The target is the ethanolamine utilization protein EutQ.

Target sequence: MTGVTVTKPSYSAAEDRDFGPAKIEHRTAGTALSKLGTYFMVFQEDFYSDPWQLQYEESIFVIKGQLRIREGDKVTVGDPGDLVVLPKGVIVEYGGDIGTEVVLSITPVNWRDEI

Starting nanobody, numbered sequentially along its chain: EVQLVESGGGVVQPGGSLRLSCVASRIIYRILMMAWYRQTPGNQRDWLATITKEGEAVYADSVKGRFTVSRDNAKNTVYLQMNSLRPEDTALYYCRDLYYDYWGQGTLVTVSS

Predicted starting complex, target first:
Amino acid sequence: MTGVTVTKPSYSAAEDRDFGPAKIEHRTAGTALSKLGTYFMVFQEDFYSDPWQLQYEESIFVIKGQLRIREGDKVTVGDPGDLVVLPKGVIVEYGGDIGTEVVLSITPVNWRDEI
Amino acid sequence: EVQLVESGGGVVQPGGSLRLSCVASRIIYRILMMAWYRQTPGNQRDWLATITKEGEAVYADSVKGRFTVSRDNAKNTVYLQMNSLRPEDTALYYCRDLYYDYWGQGTLVTVSS
């Protein structure tokens, strides 16, 4: 439970779940982290997610492809190497080119327990 | 164990109005981020509207200006007011809690002359 650990990509259909157009994996599940949650997303379709209001703070690092975060009429674009920052309370839709990969972190990871 | 139950569907003429309700069955469960969808046979569910627990609403372009989502937290209920109904609004209507992915069973709306 304590100490430095490494987590490996699972990429299992049974363990990955959908979030709108993307598959998402909770890469820090079962680790000693209690506040920070880190997820990997791979966009598989070319539509935007339904609107989602964040109950947490989020940062998204773009590994490859192009991330698009839509907020009403405004679209914020993330290219590889960019960091996209989403404050608590924003209502956004998640999109991206098919094949786009990102890593995102949220805090608190247990946000469902606090709302 | 939580059940969302839609009601208020029925048959209405074009140009008419209906108000749908969606109530959660367990008193200890509070509705959170709620959304309405509709589905016609052979098609995927279409998102229509979302309402935050604070009451801020977002609408699909296809229903903006005609449909209004609202909530009554004391009654653990979300509503969809549908005005200026058209035959293409004929569908099975579902509510959903987005944060926990709970779905209702649906209520049928038929718009026909």

All structures and effects on binding are a model's predictions, presumably reasonable but never measured.

## Design 1: positions 33 and 54

The binder receives p.Met33Leu in CDR1 and p.Glu54Thr in CDR2. Met33 rests against target Trp52 and Gln53, while Glu54 only grazes Gln53. Predicted binding is greatly weakened relative to the start. No reliable pose emerges; branched leucine may fit worse than flexible methionine, but neither change is tested alone.

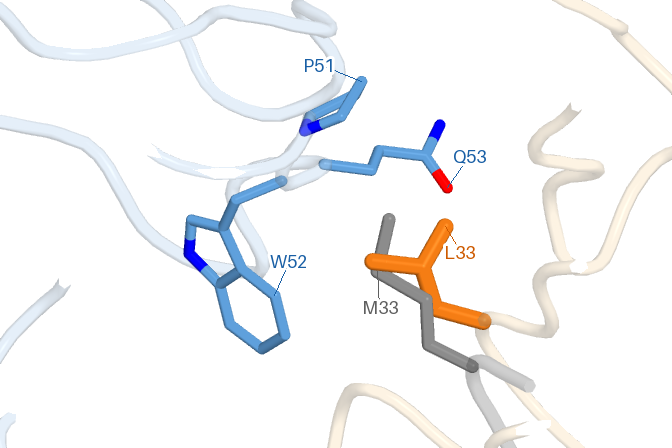
The p.Met33Leu site shows the old side chain in gray, the new in orange, and target Pro51, Trp52 and Gln53 in blue. Throughout, dashed lines are the polar contacts of just the one model drawn; the description keeps to bonds found in a majority of the models.

## Design 2: positions 50 and 99

The changes are p.Thr50Ser and p.Tyr99Phe. Thr50 brushes target Pro51. Tyr99, in CDR3, packs against target Trp52, Gln55, Trp111 and Ile115, hydrogen-bonds to Gln55 and the Gln53 backbone, and bonds through its own backbone to Arg112. With these changes, the binder is expected to bind far less tightly. Its placement is uncertain, so the tyrosine's lost hydroxyl cannot be singled out as the cause.

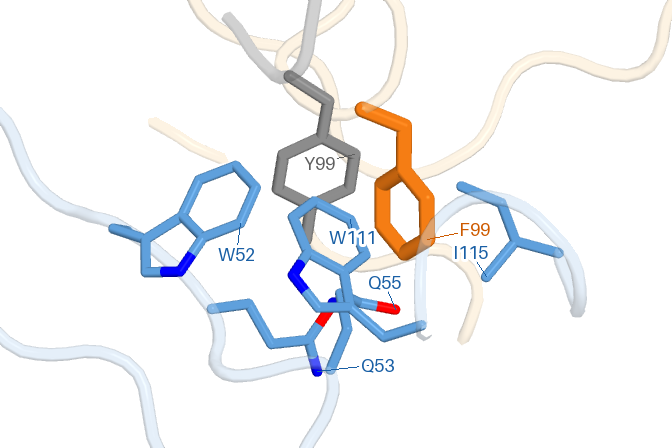
Target Trp52, Gln53, Gln55, Trp111 and Ile115 surround p.Tyr99Phe.

## Design 3: positions 56 and 100

Binder Glu56 lies against target Ile91, and Tyr100 contacts target Arg112 and hydrogen-bonds to its backbone. Given p.Glu56Ile and p.Tyr100Phe, the binder is predicted to bind better. Ile56 keeps the Ile91 contact, while Phe100 loses the hydrogen bond but touches both Arg112 and Ile115. Nonpolar side chains plausibly suit these two target isoleucines. Both changes carry forward.

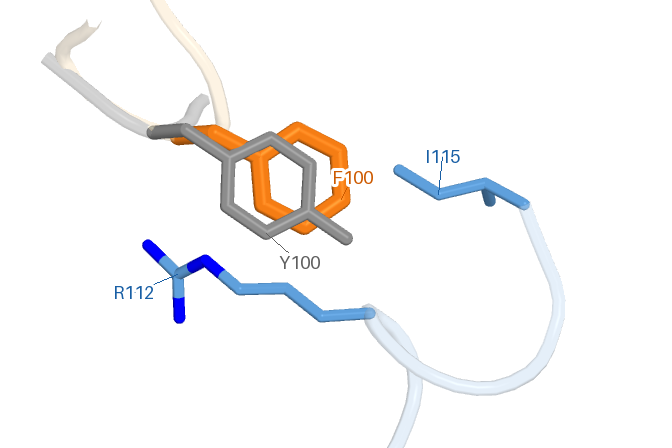
Target Arg112 and Ile115 appear beside p.Tyr100Phe.

## Design 4: positions 98 and 99

Binder Leu98 skims target Pro51 and Trp52, next to Tyr99 and its broad contacts. If the binder undergoes p.Leu98Tyr and p.Tyr99Glu, the complex is predicted to form much less readily. No dependable structure results, though burying a carboxylate among target Trp52, Trp111 and Ile115 is probably costly.

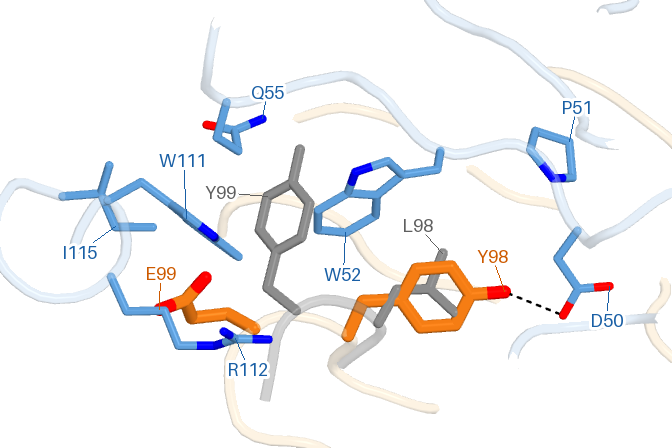
Target Asp50, Pro51, Trp52, Gln55, Trp111, Arg112 and Ile115 frame p.Tyr99Glu and p.Leu98Tyr.

## Design 5: positions 54 and 99

Here p.Glu54Asp shortens a residue grazing target Gln53, and p.Tyr99Pro removes the ring lying between target Trp52 and Trp111. Under these changes, predicted affinity holds roughly steady. Asp54 makes no lasting contact; Pro99 retains only Trp111, Ile115 and the backbone bond to Arg112. The tyrosine's side-chain hydrogen bonds thus appear dispensable. Neither change is kept.

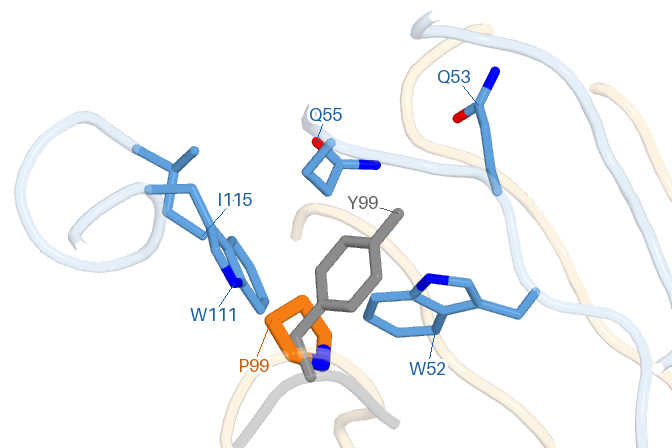
Target Trp52, Gln53, Gln55, Trp111 and Ile115 surround p.Tyr99Pro.

## Design 6: positions 96 and 98

The changes p.Arg96Ile and p.Leu98Tyr replace light contacts: Arg96 with target Asp50, and Leu98 with target Pro51 and Trp52. Modelled binding is weakened relative to the best design so far. Ile96 has no stable partner. Tyr98 packs against and hydrogen-bonds to Asp50, while binder Tyr37 loses its packing there, suggesting that the new ring displaces a useful contact.

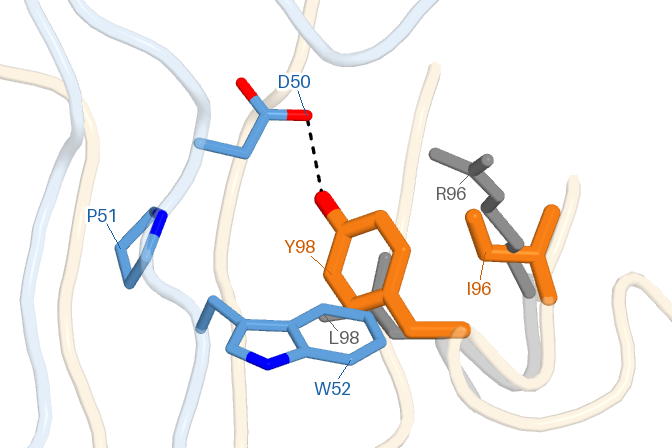
Target Asp50, Pro51 and Trp52 accompany p.Leu98Tyr and p.Arg96Ile.

## Design 7: positions 98 and 99

Next, p.Leu98Gln and p.Tyr99Val replace the leucine skimming target Pro51 and Trp52 and the extensively packed tyrosine. With this pair, the binder is expected to bind more tightly. Gln98 hydrogen-bonds to the Pro51 backbone, and Val99 keeps just target Trp111 and the backbone bond to Arg112. The new polar contact may outweigh the lost packing. Both changes carry forward.

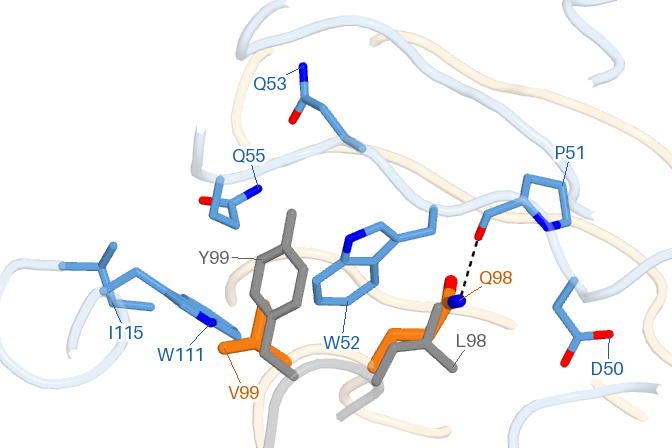
Target Asp50, Pro51, Trp52, Gln53, Gln55, Trp111 and Ile115 frame p.Tyr99Val and p.Leu98Gln.

## Design 8: positions 33 and 100

Met33 contacts target Trp52 and Gln53, and Phe100 target Arg112 and Ile115. Given p.Met33Gln and p.Phe100Trp, the binder is predicted to bind about as well. Gln33 preserves the packing and bonds to the Gln53 backbone, and binder Gln98 and Val99 reach Trp52, but Trp100 misses Ile115. Gains and losses may cancel, and the pair is set aside.

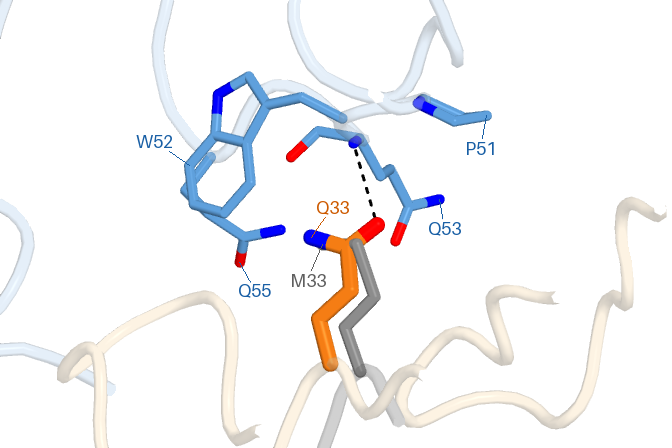
Target Pro51, Trp52, Gln53 and Gln55 appear around p.Met33Gln.

## Design 9: positions 33 and 53

Binder Lys53 has no persistent contact, whereas Met33 meets target Trp52 and Gln53. After p.Met33Gln and p.Lys53Ile, the complex is predicted to form about as readily. Gln33 again adds its backbone-directed bond, binder Gln98 and Val99 reach Trp52, and Ile53 brushes target Gln53 and Gln55. These additions apparently bring little net benefit, and neither change stays.

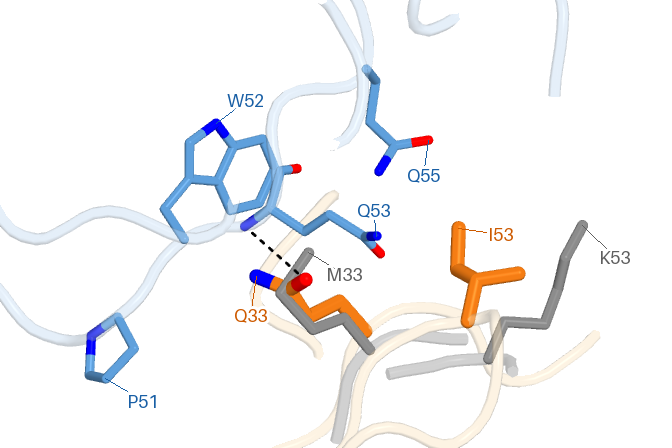
Target Pro51, Trp52, Gln53 and Gln55 accompany p.Met33Gln and p.Lys53Ile.

## Design 10: positions 32 and 96

In the best design so far, Leu32 touches target Ile115 and Arg96 forms a salt bridge with target Asp50. Under p.Leu32Ser and p.Arg96Leu, computed affinity hardly moves. Both contacts vanish, while binder Val99 picks up Ile115, perhaps compensating. The salt bridge seems inessential, but the changes are not adopted.

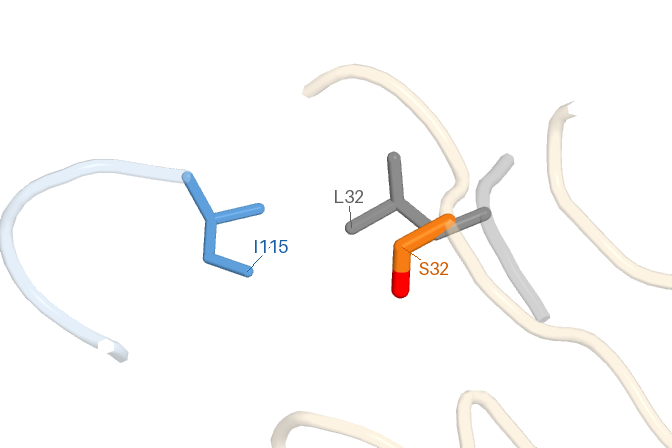
Target Ile115 appears beside p.Leu32Ser.

## Design 11: positions 56 and 98

The changes p.Ile56Trp and p.Gln98Ile alter the partners of target Ile91 and the Pro51 backbone, respectively. Predicted binding is greatly weakened relative to the best design so far. Isoleucine cannot make glutamine's side-chain hydrogen bond and tryptophan may be too bulky, but without a trustworthy pose both explanations remain conjecture.

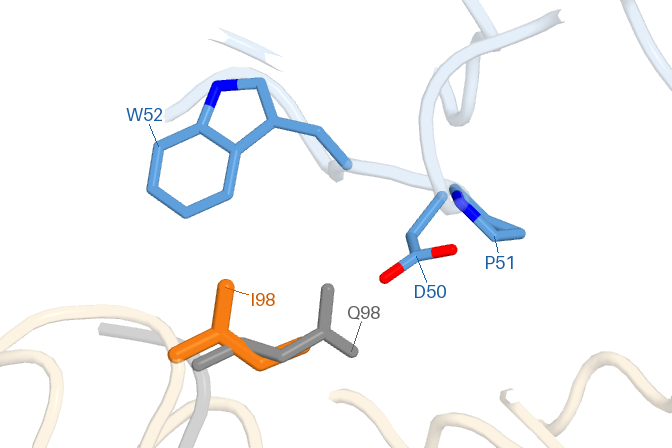
Target Asp50, Pro51 and Trp52 appear around p.Gln98Ile.

## Design 12: positions 52 and 99

Binder Thr52 sits against target Gln53 and Ile91; Val99 touches target Trp111 and bonds through its backbone to Arg112. With p.Thr52Arg and p.Val99Glu, the binder is expected to bind far less tightly. It cannot be placed reliably. A second large loss involving Glu99 suggests that this site disfavors negative charge, although another change accompanies it each time.

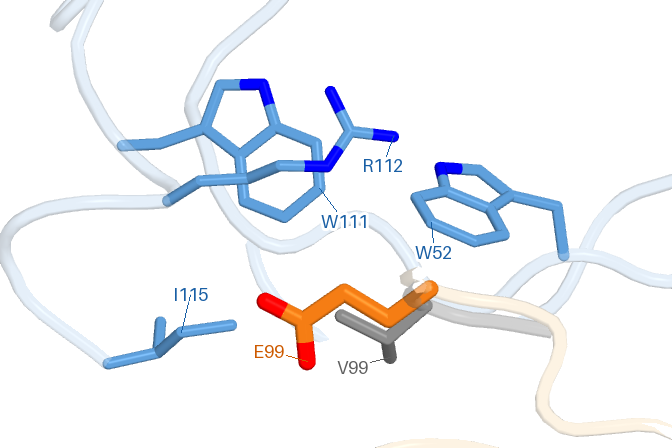
Laid onto the earlier design's pose, p.Val99Glu appears with target Trp52, Trp111, Arg112 and Ile115.

## Design 13: positions 32 and 52

Leu32 contacts target Ile115, and Thr52 target Gln53 and Ile91. Given p.Leu32Ile and p.Thr52Leu, the binder is predicted to bind much as before. These contacts persist, and binder Ile32 and Val99 add packing against target Gln55 and Arg112, respectively, but Ile56 loses Ile91. Packing seems merely redistributed, and neither change is retained.

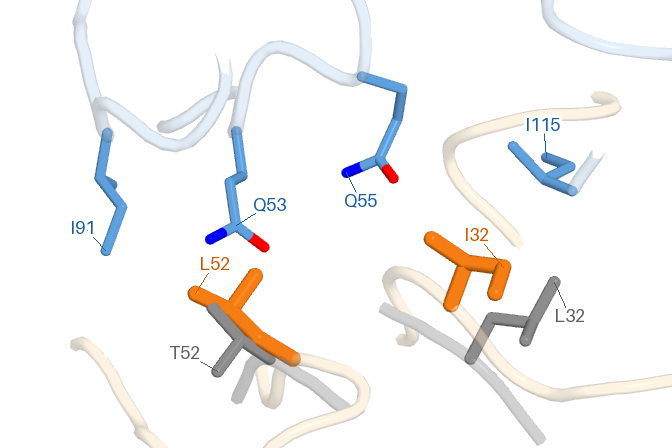
Target Gln53, Gln55, Ile91 and Ile115 frame p.Thr52Leu and p.Leu32Ile.

## Design 14: positions 28 and 99

Binder Ile28 has no regular target partner, and Val99 packs only against target Trp111. Under p.Ile28Asp and p.Val99Leu, predicted affinity goes up. Leu99 spans target Trp52, Gln55, Trp111 and Ile115 and keeps the backbone bond to Arg112. The longer side chain probably fills this largely nonpolar site better, though Asp28, still without contacts, could contribute indirectly. Both changes carry forward.

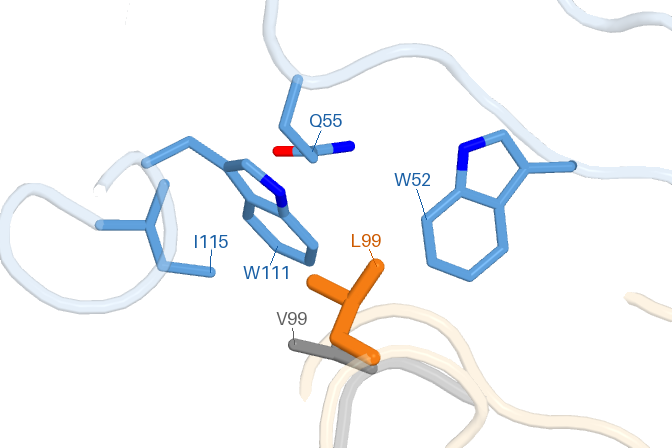
Target Trp52, Gln55, Trp111 and Ile115 surround p.Val99Leu.

## Design 15: positions 32 and 33

The changes p.Leu32Gly and p.Met33Gln affect CDR1 packing against target Ile115, Trp52 and Gln53. Modelled binding is essentially unchanged relative to the best design so far. Gly32 gives up Ile115, a loss perhaps offset as Gln33 bonds to the Gln53 backbone and binder Gln98 meets Trp52. The pair is dropped.

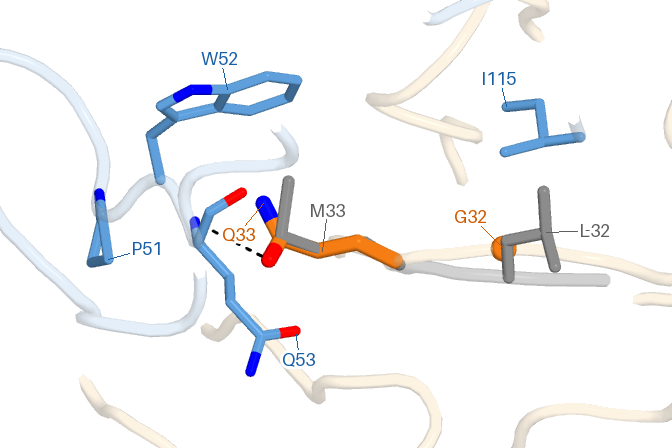
Target Pro51, Trp52, Gln53 and Ile115 accompany p.Met33Gln and p.Leu32Gly.

## Design 16: positions 33 and 53

The pair p.Met33Gln and p.Lys53Ile returns, replacing the methionine against target Trp52 and Gln53 and the unengaged lysine. With it, the binder is expected to bind far less tightly. Gln33 bonds to the Gln53 backbone but loses its packing, Ile53 grazes target Gln53 and Gln55, and binder Glu54 bonds to Gln53. The pair is predicted to be neutral in design 9, so its effect seems to depend on Leu99 or Asp28.

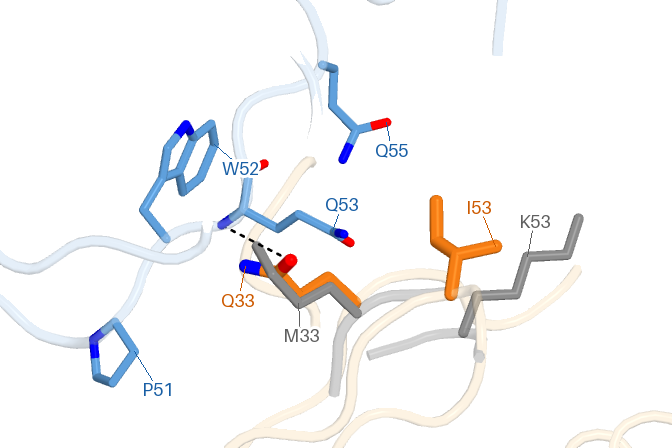
Target Pro51, Trp52, Gln53 and Gln55 frame p.Met33Gln and p.Lys53Ile.

## Design 17: positions 33 and 99

Met33 touches target Trp52 and Gln53, and Leu99 target Trp52, Gln55, Trp111 and Ile115. After p.Met33Gln and p.Leu99Tyr, the complex is predicted to form about as readily. Gln33 keeps Trp52 and bonds to the target's Pro51 and Gln53 backbones. Tyr99 recovers its original contacts, while binder Phe100 loses Ile115. The extra hydrogen bonds may only repay the cost of shedding water. Neither change is kept.

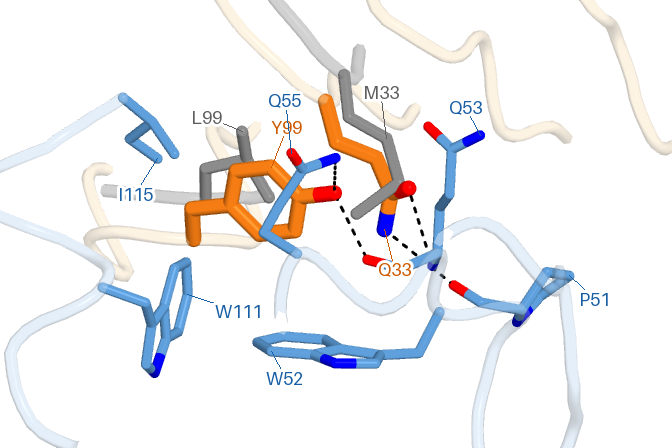
Target Pro51, Trp52, Gln53, Gln55, Trp111 and Ile115 surround p.Leu99Tyr and p.Met33Gln.

## Design 18: positions 33 and 58

Met33 covers target Trp52 and Gln53, and Val58 target Pro51. Under p.Met33Ala and p.Val58Leu, computed affinity goes down. Ala33 loses contact. Leu58 adds target Ile91 as binder Thr52 loses it, and binder Lys53 bonds to target Gln55. Alanine is probably too short to replace methionine's packing.

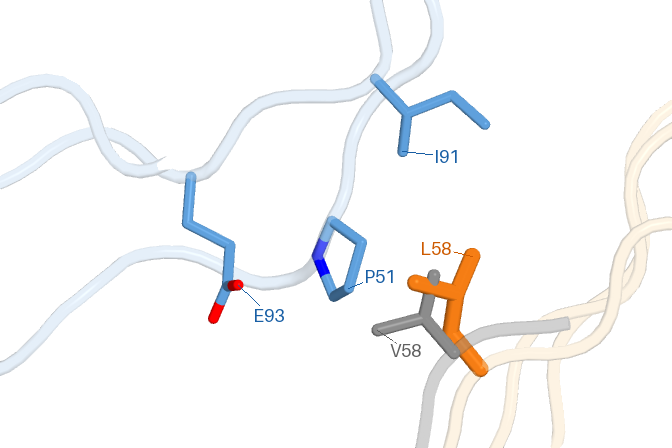
Target Pro51, Ile91 and Glu93 appear around p.Val58Leu.

## The resulting binder

Design 14 is the best overall, carrying p.Ile28Asp, p.Glu56Ile, p.Leu98Gln, p.Tyr99Leu and p.Tyr100Phe. It is predicted to bind far better than the start, with moderate confidence in its interface.

Final sequence: EVQLVESGGGVVQPGGSLRLSCVASRIDYRILMMAWYRQTPGNQRDWLATITKEGIAVYADSVKGRFTVSRDNAKNTVYLQMNSLRPEDTALYYCRDQLFDYWGQGTLVTVSS

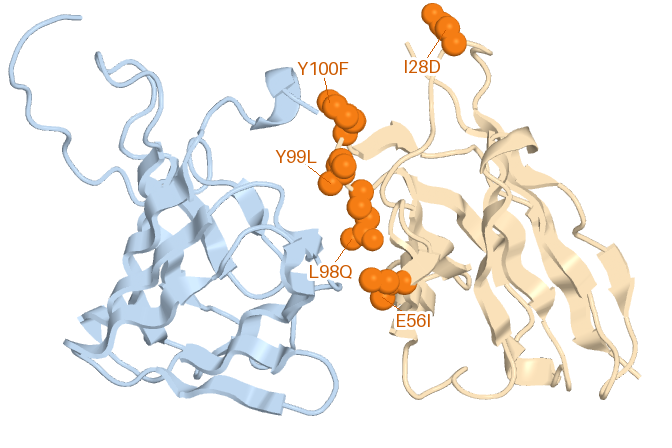
The final complex shows the target in pale blue, the binder in pale orange, and side chains differing from the start as orange spheres.

The predictions favor nonpolar packing supported by a few hydrogen bonds. Binder position 99 is central: leucine fits among target Trp52, Gln55, Trp111 and Ile115 while its backbone bonds to Arg112. Beside it, they favor phenylalanine at 100 against target Arg112 and Ile115, and glutamine at 98 for the Pro51 backbone. Position 33 suits a long side chain such as methionine over target Trp52 and Gln53, and position 56 isoleucine against Ile91. Binder Tyr37, Trp47 and Val58 cover the target's Asp50–Pro51 stretch.

The predictions discourage glutamate at 99, tyrosine at 98 and alanine at 33, and extra hydrogen bonds from glutamine at 33 bring no evident gain. Because every change is tested with a partner, each preference remains an inference.